# An antibody against the bleomycin resistance protein

The surface covered by this antibody Fv lies on the bleomycin resistance protein of Actinomycetes. It runs along a helix, through a loop with exposed backbone and into a strand, with several arginines nearby. Every structure and binding effect described here is predicted by computation rather than measured.

Target sequence: MPATTLRHIAPVFVTTDLDRALRHYRRLGFSVEAYAGADFYGYARRDGLEIHLATVEPIDRATTTSCAYVWVDDAAALHEEWSAAGVEGRLHAPSPTEYGLDEGAHVDPDGNLVRFGSPSSRETHGDAR

Starting antibody: VH: QVQLVQSGAEVKKPGSSVKVSCKASGGTSRSYAFNWVRQAPGQGLEWMGGIFLYSGKANYAQKFQGRVTITADKSTSTAYMELSSLRSEDTAVYYCARPSEENDGFFSGMGVWGQGTTVTVSS VL: QSVLTQPPSASGTPGQRVTISCSGSSSNKDIEAFNWYQQLPGTAPKLLIYDYDERPSGVPDRFSGSKSGTSASLAISGLQSEDEADYYCAATDTSLGTLVFGGGIKLTVL

Here is the predicted structure of the unmutated complex.
Amino acid sequence: MPATTLRHIAPVFVTTDLDRALRHYRRLGFSVEAYAGADFYGYARRDGLEIHLATVEPIDRATTTSCAYVWVDDAAALHEEWSAAGVEGRLHAPSPTEYGLDEGAHVDPDGNLVRFGSPSSRETHGDAR
Amino acid sequence: QVQLVQSGAEVKKPGSSVKVSCKASGGTSRSYAFNWVRQAPGQGLEWMGGIFLYSGKANYAQKFQGRVTITADKSTSTAYMELSSLRSEDTAVYYCARPSEENDGFFSGMGVWGQGTTVTVSS
Amino acid sequence: QSVLTQPPSASGTPGQRVTISCSGSSSNKDIEAFNWYQQLPGTAPKLLIYDYDERPSGVPDRFSGSKSGTSASLAISGLQSEDEADYYCAATDTSLGTLVFGGGIKLTVL
Repeated sequence: MPATTLRHIAPVFVTTDLDRALRHYRRLGFSVEAYAGADFYGYARRDGLEIHLATVEPIDRATTTSCAYVWVDDAAALHEEWSAAGVEGRLHAPSPTEYGLDEGAHVDPDGNLVRFGSPSSRETHGDAR
Repeated sequence: QVQLVQSGAEVKKPGSSVKVSCKASGGTSRSYAFNWVRQAPGQGLEWMGGIFLYSGKANYAQKFQGRVTITADKSTSTAYMELSSLRSEDTAVYYCARPSEENDGFFSGMGVWGQGTTVTVSS
Repeated sequence: QSVLTQPPSASGTPGQRVTISCSGSSSNKDIEAFNWYQQLPGTAPKLLIYDYDERPSGVPDRFSGSKSGTSASLAISGLQSEDEADYYCAATDTSLGTLVFGGGIKLTVL
């Protein structure tokens, strides 16, 4: 029997205020939409990627564990773009990793983590130590 | 810890220009910004502009548009602020500042400050 | 251009709690990401609070921040004589891509 086809995967992030979360992701360059105008679920779409937003009871941001990893063409450029948007939360510029990526991160006001990375532009030989 | 070291004090005549440097050391990221903030004697803080180090794009406060030029040299992690057509009211301490590593978005709060550069404009 | 309004001065006695306000225009929703700075005489500003209520490492927990609409507040509990300084709020005008400072408030500890 043929196996069932998986089509897409979308991380589901949590929020205590859907309108705020949708505005936040719109400022990060996503097209956003509440499900049927509701206040309990929404979508953020960019470049064929999709994040879902689910409204939950009040949360402690320090205990939020929702995470997504975004591959990008240029992590430093994305960091500058998101810096210029002036959004709330935390933003960390990309740093080189031992596995050949430059990786940055954004933590939104609800504590959701967006990691992002691109291949390092440094020489691949003569490793930086 | 990231540290910012600025060039030394300057005395200038009206109508001239000044260029202040700010060198960052100790940082691990190559993708951060420099901001320039000035403070005239007895006055408040005034944001002049800033620059994204990676792209070299600069933003300016409306008040300084056309008189200030902010540039950066990625290879030395150094930013520069040049203010032209100096007047006596440009006498101030000029600070460079940047976000701390804890939250390093362009506008995320300037956790690291240079020592300041005094510019005196007098005839 | 966006404006942040602070009262020009405030005062308190040691041990008291003091709250310092900063207001943006109620009609301008493009003012976000309020930060607070302390400036002691003759020194560079020091970041106390970022993003309304986050405290950088090394800042005592008697400093706290809060948000209310287009306004922000800085609270200093257990007031100490070394808290006598100028305090500035700052925020981002996201429509212009610019930073703006409030006019500053001199806090006197009596």

The prefixes H: and L: mark the antibody's heavy and light chains, each numbered sequentially. Residues without a prefix belong to the target.

## The heavy chain along the helix and strand

The first candidate is H:Arg30Phe/H:Phe52Lys/H:Asn103Tyr. Originally, H:Arg30 grazes Pro94, H:Phe52 rests on Glu80, Ser83 and Ala84, and H:Asn103 lies against Arg90 while hydrogen-bonding to the backbone of Gly89 and Leu91. In the computational screen, the trio is predicted to weaken binding greatly. No reliable pose emerges. Losing both aromatic packing and backbone bonds is a plausible cause, though the substitutions cannot be judged separately.

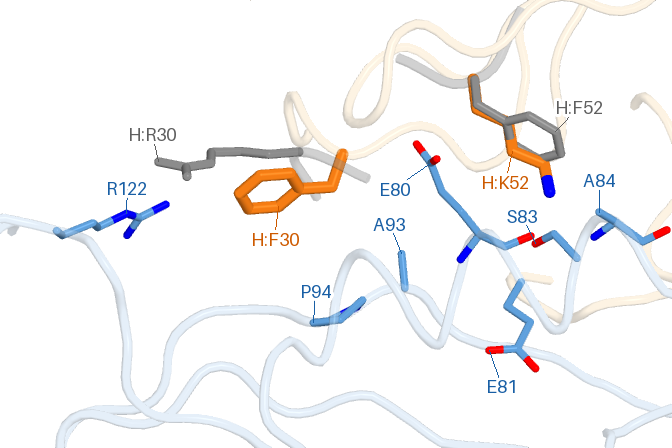
H:Phe52Lys and H:Arg30Phe, overlaid on the starting pose near Glu80, Ser83, Ala84 and Pro94, with old side chains gray, new ones orange and target residues blue. These views use one predicted model apiece and draw its polar contacts as dashes; the text follows the consensus of the predictions, so the two can differ.

H:Ser55Asn changes a CDR-H2 serine that hydrogen-bonds to Glu80 through both backbone and side chain. If the antibody undergoes this substitution, its complex is expected to form far less readily. The variant cannot be placed with confidence. The longer amide may not fit where a small hydroxyl meets the carboxylate.

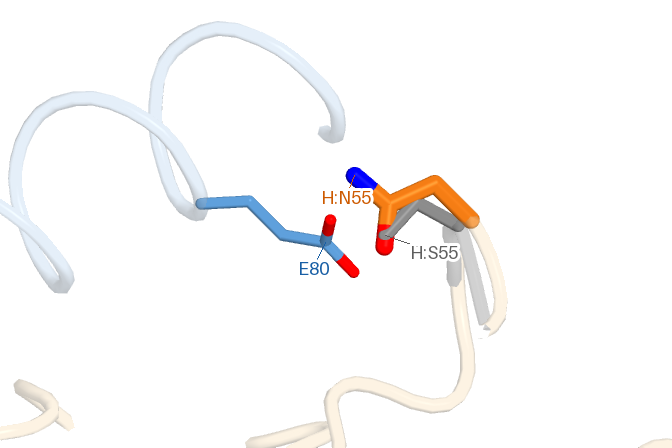
H:Ser55Asn beside Glu80, overlaid on the starting pose.

H:Ser55Thr/L:Asp53Glu revisits that serine and lengthens a CDR-L2 aspartate that forms a salt bridge with Arg61. With this pair, predicted affinity falls. The threonine keeps both bonds and leans on Glu80, but L:Glu53 finds no steady partner. Also lost are the L:Glu54 bridge to Arg61, the H:Asn103 bond to Gly89 and the packing of L:Asp51 against Glu88. Even conservative changes may unsettle other contacts.

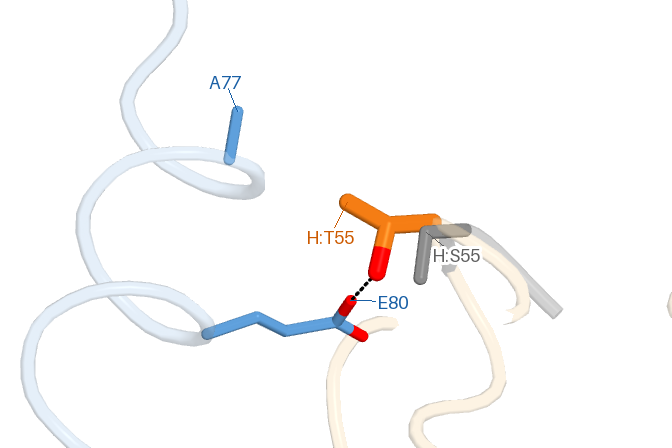
H:Ser55Thr with Ala77 and Glu80.

H:Thr28Ser removes a methyl group from a CDR-H1 residue that only brushes Ser95 and Pro96. Carrying it, the modelled complex appears about as stable as the starting design, which remains the current lead. Serine brushes the same residues, suggesting that the methyl contributes little.

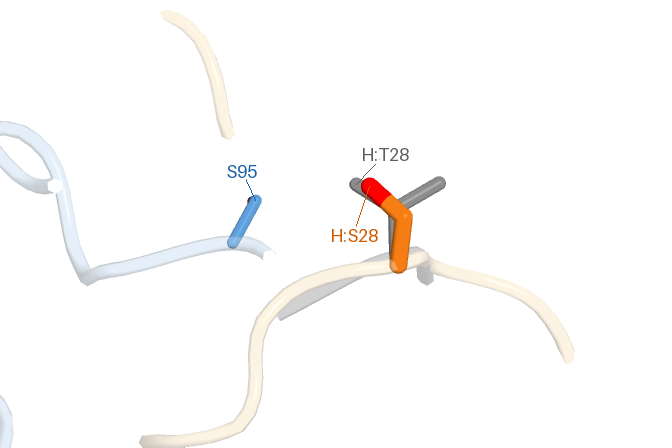
H:Thr28Ser near Ser95.

H:Thr28Ser/H:Arg30Ser/H:Phe106Ile alters both peripheral CDR-H1 residues, along with a CDR-H3 phenylalanine that lies against Ser83 and bonds to it through the antibody backbone. Benchmarked against the current lead, this candidate ranks higher for predicted binding, and all three substitutions are carried forward. H:Ser28 has no steady contact, H:Ser30 grazes Ala93, and H:Ile106 keeps only the backbone bond. Elsewhere, L:Thr92 settles against Gly86 and L:Glu54 loses its bridge to Arg61. These contacts do not readily explain the gain.

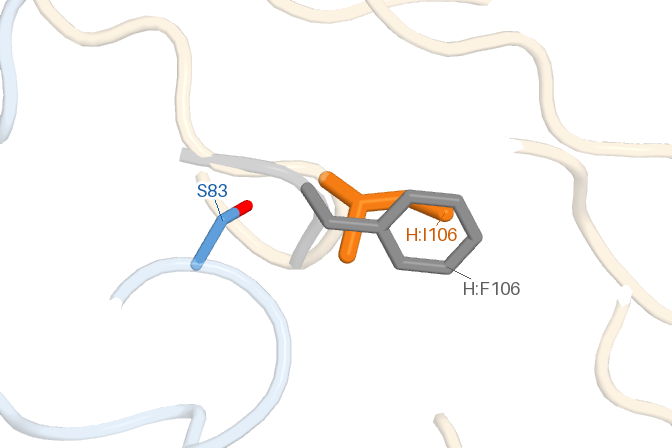
H:Phe106Ile beside Ser83.

## The flanking arginines and the helix edge

L:Tyr50Glu/L:Asp53Trp replaces a framework tyrosine hydrogen-bonded to Arg90 and the aspartate paired with Arg61. The screen predicts essentially unchanged binding, and the pair is not kept. L:Glu50 makes no lasting contact and L:Trp53 merely skims Arg61. L:Ala33 gains packing against Glu88, while H:Asn103 loses its bond to Gly89. The lost polar contacts may be dispensable, or their loss may be offset.

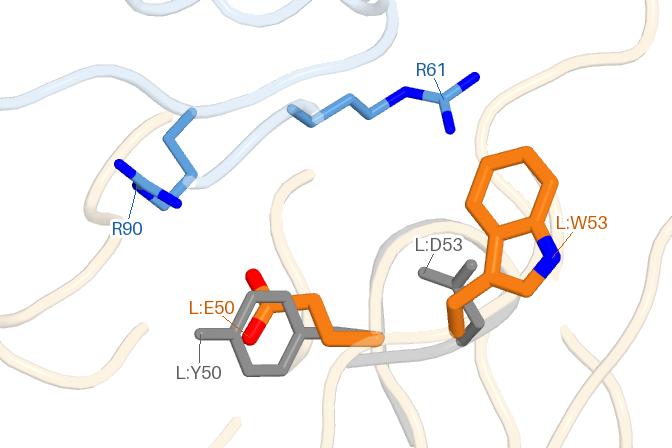
L:Asp53Trp and L:Tyr50Glu with Arg61 and Arg90.

L:Thr94Trp changes a CDR-L3 threonine that hydrogen-bonds to Arg27 and nestles against both Arg27 and Gly86. If the antibody takes this substitution, the complex is predicted to form much less readily. No dependable pose results. The indole is probably too bulky here, and it also removes the hydroxyl.

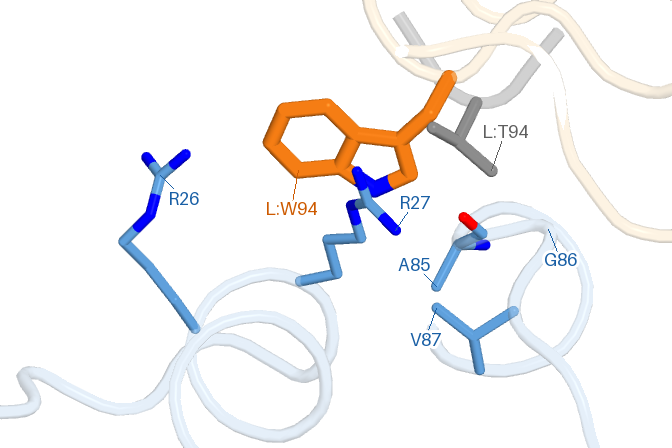
L:Thr94Trp near Arg26, Arg27, Ala85, Gly86 and Val87.

H:Tyr54Asn/L:Glu54Tyr involves both chains. H:Tyr54, in CDR-H2, covers Asp74, Ala76, Ala77 and Glu80 and hydrogen-bonds to both acids, whereas L:Glu54, in CDR-L2, now has no steady partner. With this pair, computed affinity rises, and the candidate becomes the current lead. H:Asn54 makes no steady contact, and H:Ser55 loses its backbone bond to Glu80. However, L:Tyr54 hydrogen-bonds to Arg61 and lies against Arg61 and Arg90, and L:Tyr50 also packs against Arg90. Aromatic rings suit arginine's flat guanidinium group, so these gains may outweigh the heavy-chain losses, although neither substitution is tested alone.

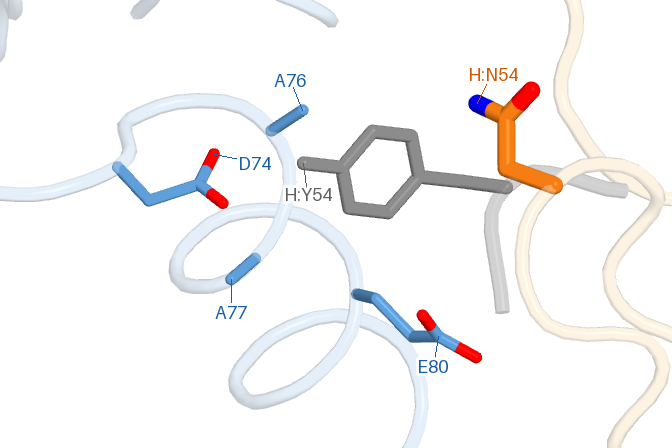
H:Tyr54Asn with Asp74, Ala76, Ala77 and Glu80.

## The central loop and its neighbours

L:Thr92Ser trims a CDR-L3 residue that rests on Gly86. Carrying this substitution, the modelled complex appears more stable than the current lead, so it is kept. Serine preserves the packing and adds a hydrogen bond to the Gly86 backbone. Without the methyl, the hydroxyl probably turns more freely toward the loop.

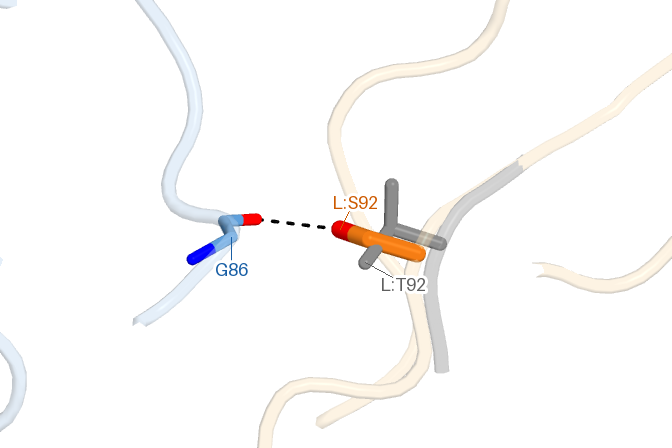
L:Thr92Ser beside Gly86.

H:Glu102Tyr replaces a CDR-H3 glutamate in only glancing contact with Arg90 and His92. Set against the current lead, the variant ranks far lower for predicted binding. Tyrosine touches the same residues just as lightly, and L:Glu32 gains a bond to the Glu88 backbone, so the contacts do not explain the drop. Longer-range attraction between the glutamate and Arg90 may matter.

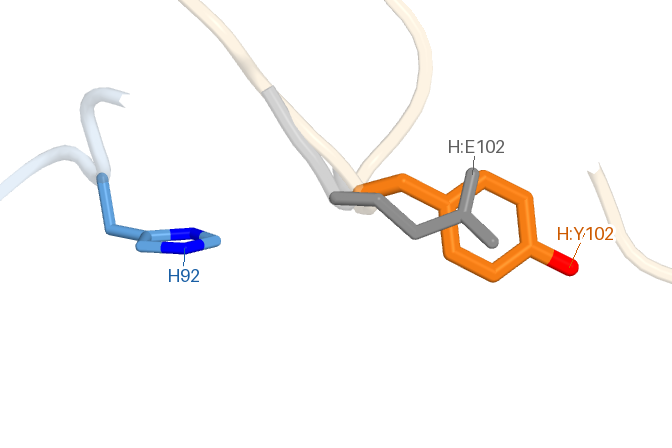
H:Glu102Tyr near His92.

H:Ile106Trp/L:Glu32Asn changes the isoleucine whose backbone bonds to Ser83, plus a CDR-L1 glutamate that bridges to Arg27 while lying against the like-charged Glu88. In the screen, the pair is predicted to weaken binding sharply. Tryptophan keeps the bond and adds packing against Ser83, while asparagine still touches Glu88 but gives up the salt bridge. Packing also disappears between H:Phe52 and Ala84, and between L:Ser92 and Gly86. The bridge may be worth more than relief from repulsion, or the tryptophan may displace its neighbours.

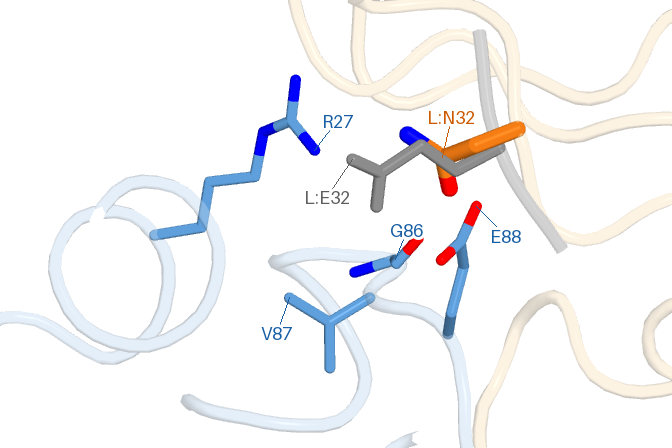
L:Glu32Asn with Arg27, Gly86, Val87 and Glu88.

## The strand, the helix and the CDR-L2 patch

H:Asp104Pro/H:Gly105Ser/L:Tyr54Glu alters CDR-H3 and the tyrosine lying across Arg61 and Arg90. H:Asp104 hydrogen-bonds to His79 and the Ala93 backbone, pairs backbone to backbone with Leu91, and contacts His92 and Ala93. H:Gly105 skims Ser83 and Leu91. If the antibody undergoes all three changes, its complex is expected to form far less readily. No trustworthy pose is found. Proline lacks both a carboxylate and a backbone NH, so it plausibly dismantles this network, but the other substitutions may contribute.

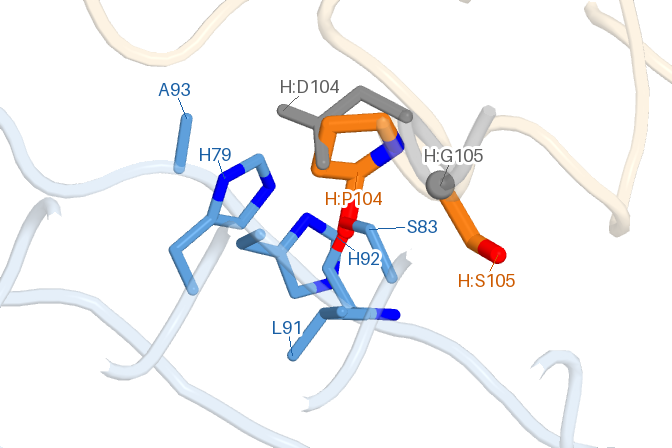
H:Asp104Pro and H:Gly105Ser with His79, Ser83, Leu91, His92 and Ala93.

H:Ser55Thr/L:Tyr50Phe changes the serine bonded to Glu80 and the tyrosine resting on Arg90. With these substitutions, predicted affinity falls. Both contacts survive and threonine adds packing against Glu80, but L:Ala33 loses touch with Glu88. The cause is unclear, although every candidate that replaces H:Ser55 fares worse, suggesting that extra bulk there is unwelcome.

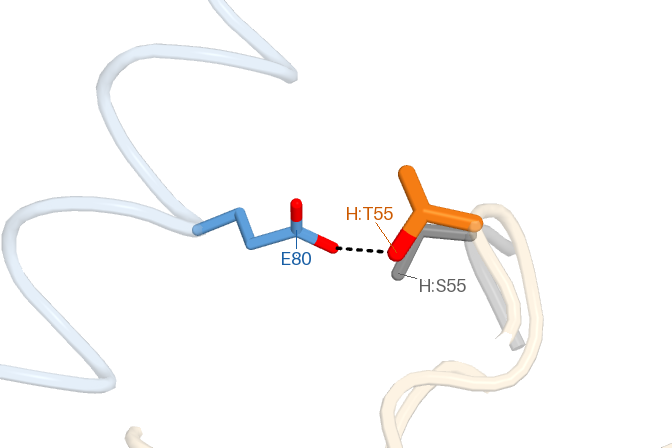
H:Ser55Thr beside Glu80.

L:Asp51Ile/L:Tyr52Ile/L:Asp53Ser rewrites much of CDR-L2. L:Asp51 touches Glu88 and Gly89 and bonds to the latter's backbone, L:Tyr52 packs against and bonds to Glu88, and L:Asp53 pairs with Arg61. Carrying the trio, the modelled complex appears much less stable than the current lead. The isoleucines offer packing without hydrogen bonds, and L:Ser53 has no steady partner. L:Tyr54 releases Arg61 and H:Asn103 loses its bond to Gly89. New contacts from H:Ile106 to Ser83 and from L:Glu32 to the Glu88 backbone apparently cannot replace this polar network.

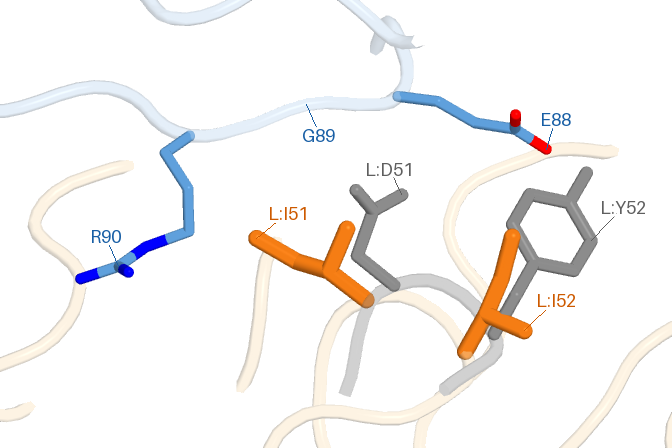
L:Asp51Ile and L:Tyr52Ile with Glu88, Gly89 and Arg90.

## The interface as a whole

The best design carries H:Thr28Ser/H:Arg30Ser/H:Tyr54Asn/H:Phe106Ile and L:Glu54Tyr/L:Thr92Ser. It is predicted to bind far better than the starting antibody, with a confidently modelled interface.

Final antibody: VH: QVQLVQSGAEVKKPGSSVKVSCKASGGSSSSYAFNWVRQAPGQGLEWMGGIFLNSGKANYAQKFQGRVTITADKSTSTAYMELSSLRSEDTAVYYCARPSEENDGIFSGMGVWGQGTTVTVSS VL: QSVLTQPPSASGTPGQRVTISCSGSSSNKDIEAFNWYQQLPGTAPKLLIYDYDYRPSGVPDRFSGSKSGTSASLAISGLQSEDEADYYCAASDTSLGTLVFGGGIKLTVL

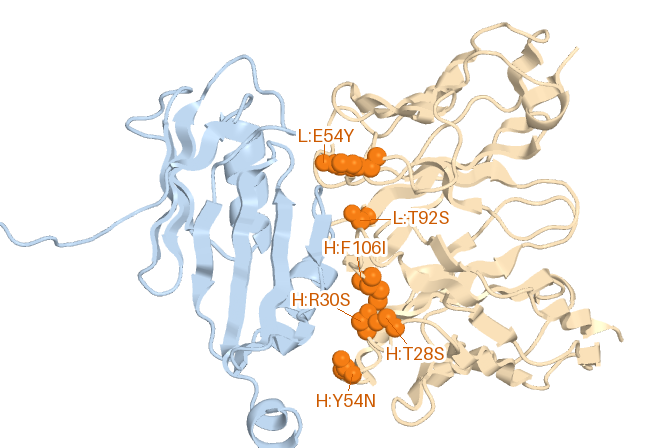
The final complex, with the target pale blue, the antibody pale orange and side chains that differ from the start as orange spheres.

The predictions favor compact polar side chains that hydrogen-bond to the target's exposed backbone: L:Ser92 at Gly86, L:Asp51 at Gly89, and H:Asn103 and H:Asp104 from Gly89 to Ala93. Along the helix, the favored design has H:Phe52 and H:Phe107 for packing and the small H:Ser55 for Glu80. Around the arginines, it combines acids, including L:Asp30 and L:Glu32 at Arg27 and H:Glu102 near Arg90, with the rings of L:Tyr50 and L:Tyr54.

The predictions argue against enlarging H:Ser55, putting a bulky ring at L:Thr94 or H:Glu102, or trading the polar groups of CDR-L2 wholesale for aliphatic ones. On this surface, they tend to favor well-placed hydrogen bonds and complementary charge over added bulk.